Target, the mRNA interferase HigB from Pseudomonadota: MHVITHARITEASQKWPHAQSALDGWYRIIKANDPKDFAAMKALFPAVDKVGKFYVFDIGGNKIRLIAVVMYKAKKVYIRHVLTHKEYDNENWKEG

Starting nanobody, numbered sequentially along the chain: EVQLVESGGGLVQAGGSLRLSCVASGIDISTHVLAWYRQPPGNERDWVATITRVGTIYADSVKGRFTVSRDNAKNTLYLQMNSLEPEDTATYYCWDFNKGIWGQGTLVTVSS

Folding the sequences together gives this model.
Amino acid sequence: MHVITHARITEASQKWPHAQSALDGWYRIIKANDPKDFAAMKALFPAVDKVGKFYVFDIGGNKIRLIAVVMYKAKKVYIRHVLTHKEYDNENWKEG
Amino acid sequence: EVQLVESGGGLVQAGGSLRLSCVASGIDISTHVLAWYRQPPGNERDWVATITRVGTIYADSVKGRFTVSRDNAKNTLYLQMNSLEPEDTATYYCWDFNKGIWGQGTLVTVSS
């Protein structure tokens, strides 16, 4: 699938250098695969959750949450937020 | 306690083969996303391959030469390296995506 955009991964990796390999790992898995639905996405990422229209990925052993919108037919993943678990628990991200 | 321990590194001549092992404890590798990375001397750590539940993906530089596999009974991840080149000289690391845990690395030196 095509990630919109890789710059969000680069920015997050600079902000949290310890999460760089986990963010890179997520990006490479998404780029190399075309899951057709949530079940197929969960096969790639067993810890992924779907919250309304949002996909919530667990990155770096539960330290970072990557929040995305997935367009399966277009083969696109839009990164909406990259948050700490604390920021994620505050739930402000649901408003975007 | 989660640990990943790599082994099987050594000195090999160009064109040779080597198999690396990564023995895991404290996790069940059959349900995890695992990867191999390598760090050439004086350089940054580069991605080599990732194994998921549905398949394996490889860096272009190793595609066709390297193969990742796992033995769930031994809780062990393997990297089979064939047609080795001097550019493959690096410390090789096993990494668990789900836990964010690195192994300590094993050195591979490919001489011309």

All structures and binding effects here are computed estimates, and only experiments could confirm them.

## Variant 1

Q: What happens when the nanobody takes T52S, R53S and N98L?

A: It is predicted to bind far more weakly. In the parent sequence, CDR2 residue T52 rests against target I29, while R53 grazes target A43 and CDR3 residue N98 grazes target G61. The variant has no reliable modelled pose. Serine lacks threonine's methyl group, so the I29 contact may suffer, but any of the substitutions could be responsible.

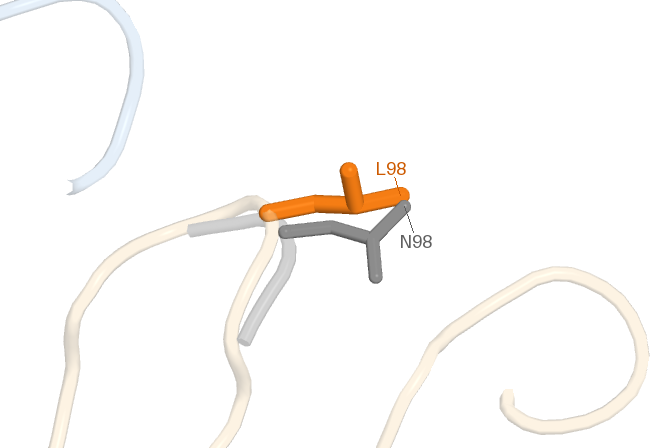
N98L, overlaid on the parent's pose, has no target residue near enough to draw; in all close-ups the old side chain is gray, the new one orange and the target blue. Each close-up shows one of several predicted models, with close polar atoms joined by dashes; the discussion ignores those that don't recur across predictions.

## Variant 2

Q: How do V33A and N98D affect the complex?

A: Together they are predicted to destabilize it greatly, and no dependable pose emerges. Before substitution, CDR1 residue V33 only brushes target I29 and L44, and N98 brushes target G61. Such light contacts do not explain so large a loss.

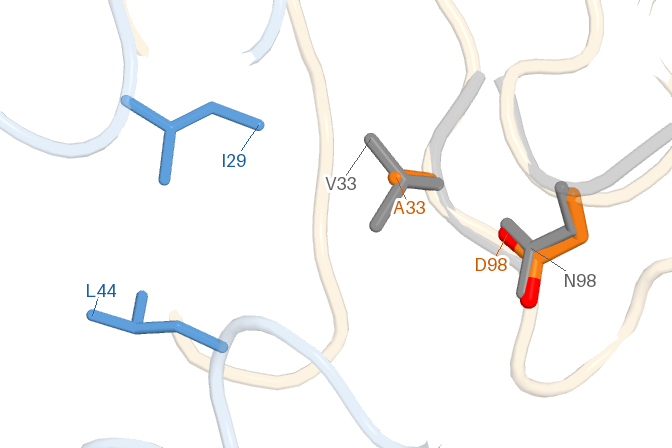
N98D and V33A are overlaid on the parent's pose, with target I29 and L44.

## Variant 3

Q: What follows from T50Y, I57Y and F97I?

A: Predicted affinity is much lower. In CDR2, the parent's T50 meets target I29, and I57 lies against target R28, I29 and A32. In CDR3, F97 covers target A22, G25, W26 and F45. The variant's placement is uncertain; the tyrosines may crowd the target helix, or isoleucine may fit poorly where the flat ring sat.

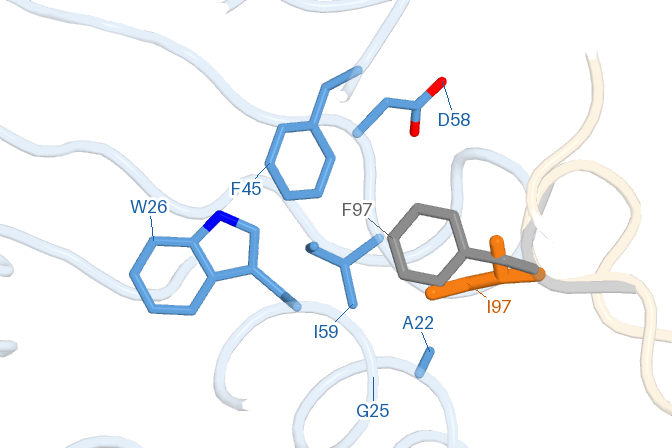
F97I is overlaid on the parent's pose, with target A22, G25, W26, F45, D58 and I59.

## Variant 4

Q: How does the nanobody fare with T31V, R53S and F97L?

A: It is expected to be a much weaker binder, with no trustworthy pose. CDR1 residue T31 originally skims target P46, and R53 skims target A43. F97 has the broadest contacts of the three, making leucine a plausible cause, though its effect is not isolated.

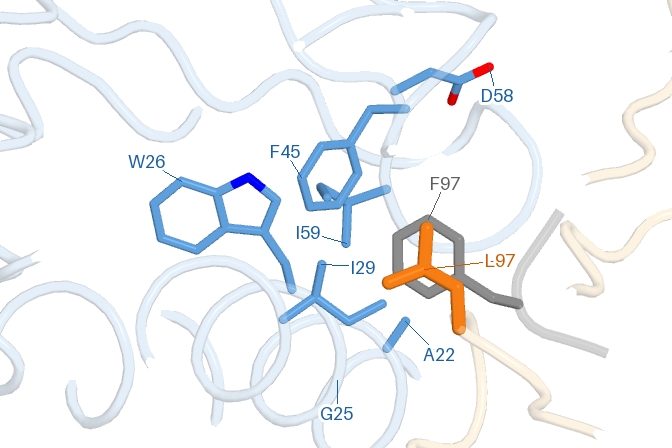
F97L is shown with target residues including A22, G25, W26 and F45.

## Variant 5

Q: What do T31V, R53F and K99L do?

A: They are predicted to destabilize the complex severely. The parent's T31, R53 and CDR3 residue K99 lie at the fringe, near target P46, A43 and G61 respectively. Each becomes hydrophobic, and the pose can no longer be assigned reliably. These edge positions may suit polar side chains that can stay hydrated.

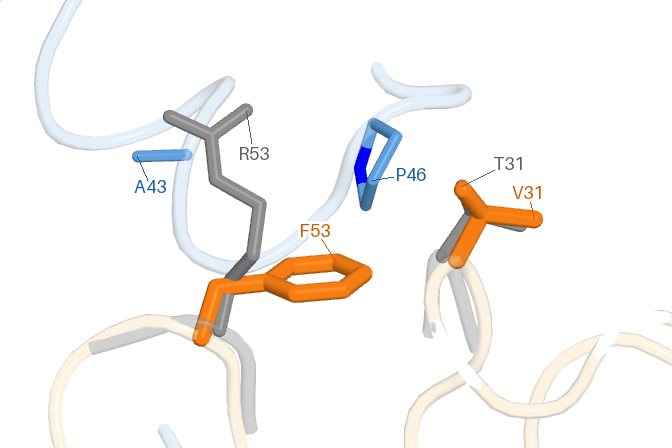
R53F and T31V are shown with target A43 and P46.

## Variant 6

Q: What is the effect of W95I with F97L?

A: The variant is predicted to bind much more weakly. In the parent's CDR3, W95 lies against target S21 and A22, beside the patch F97 covers. Branched aliphatic side chains may fail to reproduce the fit of these rings, but without a credible pose that remains an inference.

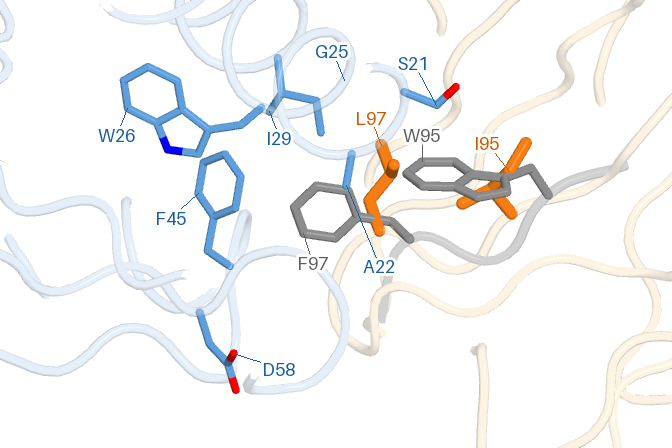
F97L and W95I are shown with target residues including S21, A22, G25, W26 and F45.

## Variant 7

Q: What comes of H32N, T50D and F97Q?

A: Predicted affinity is higher, and this variant becomes the parent sequence. D50 keeps threonine's contact with target I29 and adds a salt bridge to target R28, which also gains a hydrogen bond from framework Y37. Q97 retains only target A22 from phenylalanine's broad patch. CDR1 position 32 makes no lasting target contact before or after. Pairing a carboxylate with the arginine plausibly outweighs the lost packing, though the substitutions share the credit.

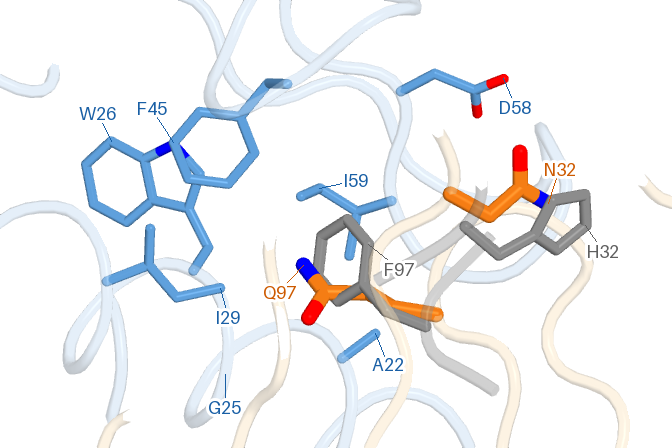
F97Q and H32N are shown with target residues including A22, G25, W26 and F45.

## Variant 8

Q: What does T31D do on its own?

A: Predicted affinity is essentially unchanged, so the parent sequence stays. Aspartate, like threonine, only grazes target P46. The new charge probably has little to interact with at this edge.

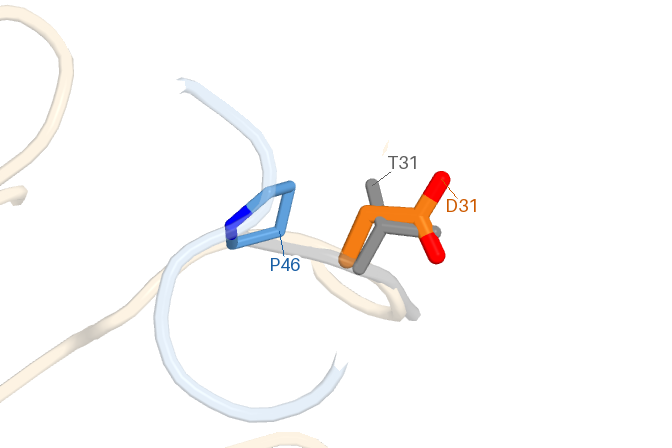
T31D is shown with target P46.

## Variant 9

Q: How does the complex respond to D50L?

A: This substitution is predicted to destabilize it greatly, leaving no reliable pose. D50 pairs with target R28 and touches target I29. Leucine is similar in size but can form neither a salt bridge nor a side-chain hydrogen bond. Since the starting threonine also supported a pose, the position appears to favor a small polar residue.

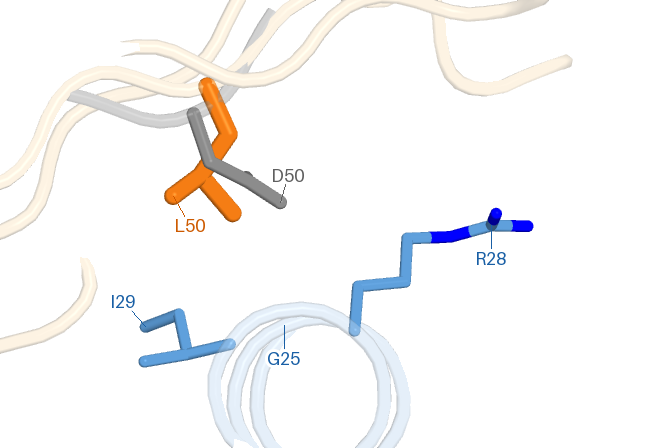
D50L is shown with target G25, R28 and I29.

## Variant 10

Q: What changes with V54I?

A: The variant is predicted to bind about as tightly as the parent sequence, which is retained. Either side chain at this CDR2 position sits against target L44, while D50 loses its contact with target I29. The extra carbon seems to fit without adding anything useful.

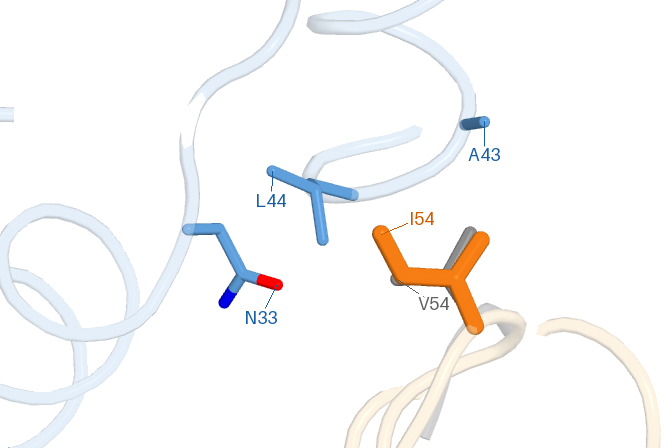
V54I is shown with target N33, A43 and L44.

## Variant 11

Q: What results from V33G and I57V?

A: The expected result is a far weaker binder. G33 loses valine's light contacts with target I29, L44 and P46. V57 still reaches target A32 but no longer I29, and D50 also parts from I29. Uncovering this hydrophobic target residue from several sides likely matters, and glycine may loosen CDR1 as well.

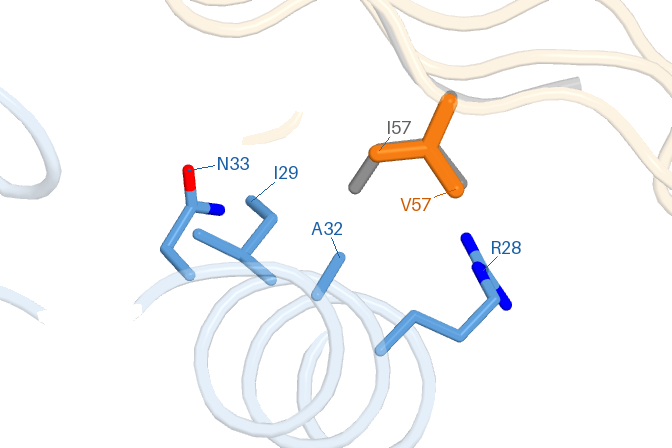
I57V is shown with target R28, I29, A32 and N33.

## Variant 12

Q: How does N98D fare alone?

A: It is predicted to stabilize the complex and is carried forward. Both asparagine and aspartate make a backbone-to-backbone hydrogen bond with target G61. Elsewhere, V33 settles against target I29 as D50 loses that contact. The new side chain has no evident partner, so the contacts do not clearly explain the gain.

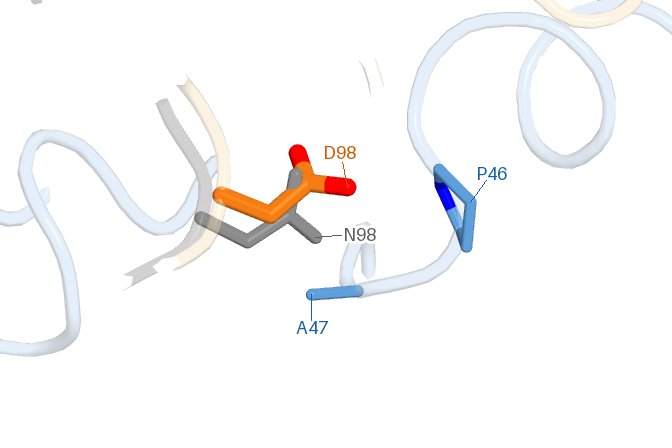
N98D is shown with target P46 and A47.

## Variant 13

Q: What do D50K, T52F and R53K bring?

A: Predicted affinity is far lower, and the pose is unresolved. Lysine at 50 replaces the salt-bridge partner of target R28 with a like charge, a likely source of repulsion. Phenylalanine may be too bulky where T52 meets target I29. R53K keeps the charge beside target A43, and its share of the effect is unknown.

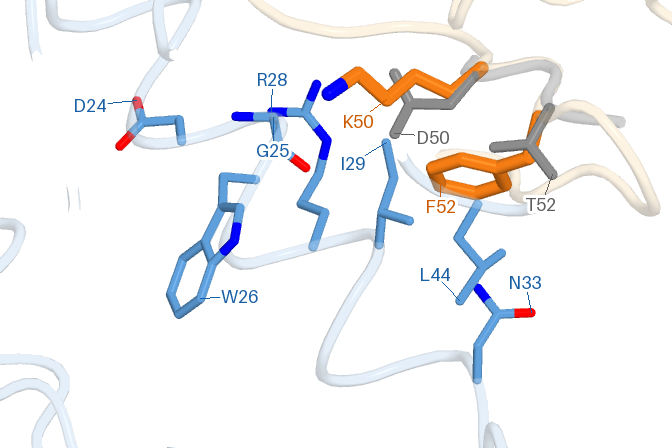
T52F and D50K are overlaid on the parent's pose, with target residues including R28, I29 and L44.

## Variant 14

Q: How do T31W, V54F and W95Q play out?

A: The nanobody is predicted to bind far more weakly and cannot be placed reliably. In the parent, T31 skims target P46, V54 fits against target A43 and L44, and W95 covers target S21 and A22. The new rings may overfill their sites, while glutamine gives up tryptophan's broad face.

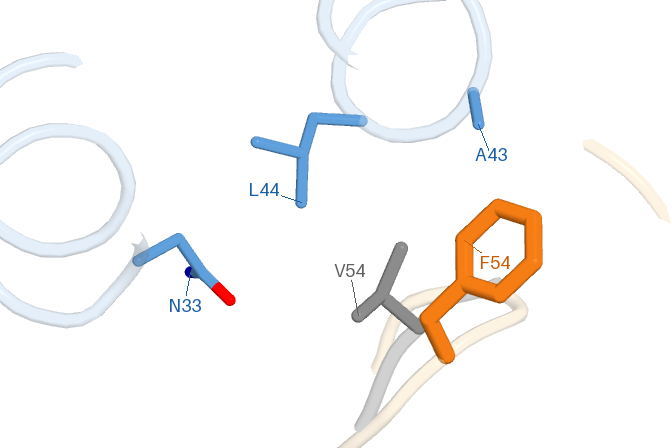
V54F is overlaid on the parent's pose, with target N33, A43 and L44.

## Variant 15

Q: What happens with D98E and G100K?

A: A much weaker binder is expected, with no dependable pose. Both positions are in CDR3, where the parent's D98 hydrogen-bonds through its backbone to target G61 and G100 brushes target G60 and G61. Longer, charged side chains may disrupt this close approach between loops.

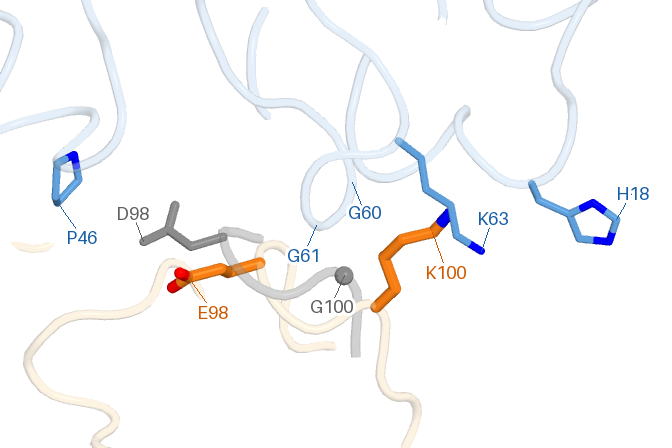
G100K and D98E are shown with target H18, P46, G60, G61 and K63.

## Variant 16

Q: What is the outcome of V33A with G100A?

A: The variant is predicted to bind more tightly, and both substitutions are kept. A100 now sits against target G60, which glycine only brushed. A33 trades valine's firmer contact with target I29 for light touches on I29 and L44, and Y37 loses contact with target S21. The added methyl at 100 may fill a gap or steady CDR3, but neither substitution is isolated. V33A and N98D, predicted to be so damaging in variant 2, now coexist, which suggests their effect depends on the surrounding sequence.

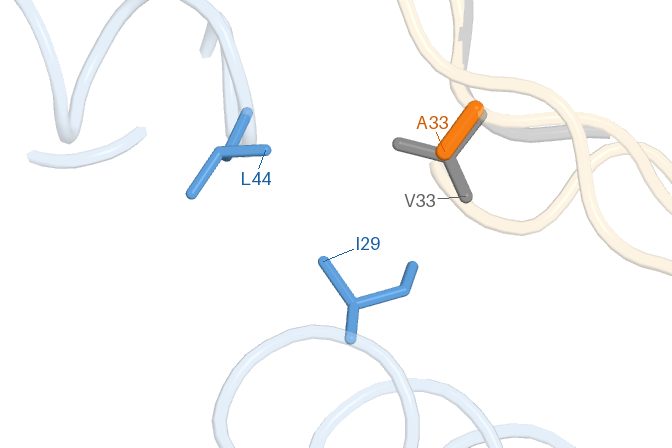
V33A is shown with target I29 and L44.

## The resulting design

Variant 16 is the best overall, carrying H32N, V33A, T50D, F97Q, N98D and G100A. Its predicted affinity is far higher than the starting nanobody's, and its interface is modelled with confidence.

Final sequence: EVQLVESGGGLVQAGGSLRLSCVASGIDISTNALAWYRQPPGNERDWVADITRVGTIYADSVKGRFTVSRDNAKNTLYLQMNSLEPEDTATYYCWDQDKAIWGQGTLVTVSS

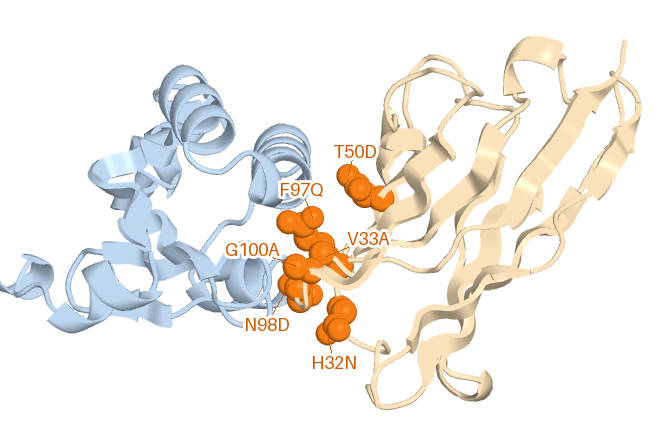
The final complex shows the target in pale blue and the nanobody in pale orange, with side chains that differ from the start as orange spheres.

## What HigB wants from a binder

The predictions favor an acidic residue at binder position 50, pairing with target R28 while Y37 adds a hydrogen bond and W47 adds packing. They also favor modestly sized side chains around target I29, A32 and L44, supplied by T52, I57 and valine or isoleucine at 54. Binder R53 hydrogen-bonds to the backbone of target K42 and A43.

Target S21 is covered by binder W95 and W102, and target A22 by W95 and Q97, whose glutamine also hydrogen-bonds to the A22 backbone. Near the target's G60 and G61 loop, the models prefer short side chains, D98 and A100.

Leucine at binder position 50 is the clearest thing to avoid. On the less certain evidence of combined substitutions, the predictions also disfavor lysine there, new aromatic bulk in CDR2, replacing R53 or W95, long charged residues at 98 and 100, and stripping away the contacts around target I29.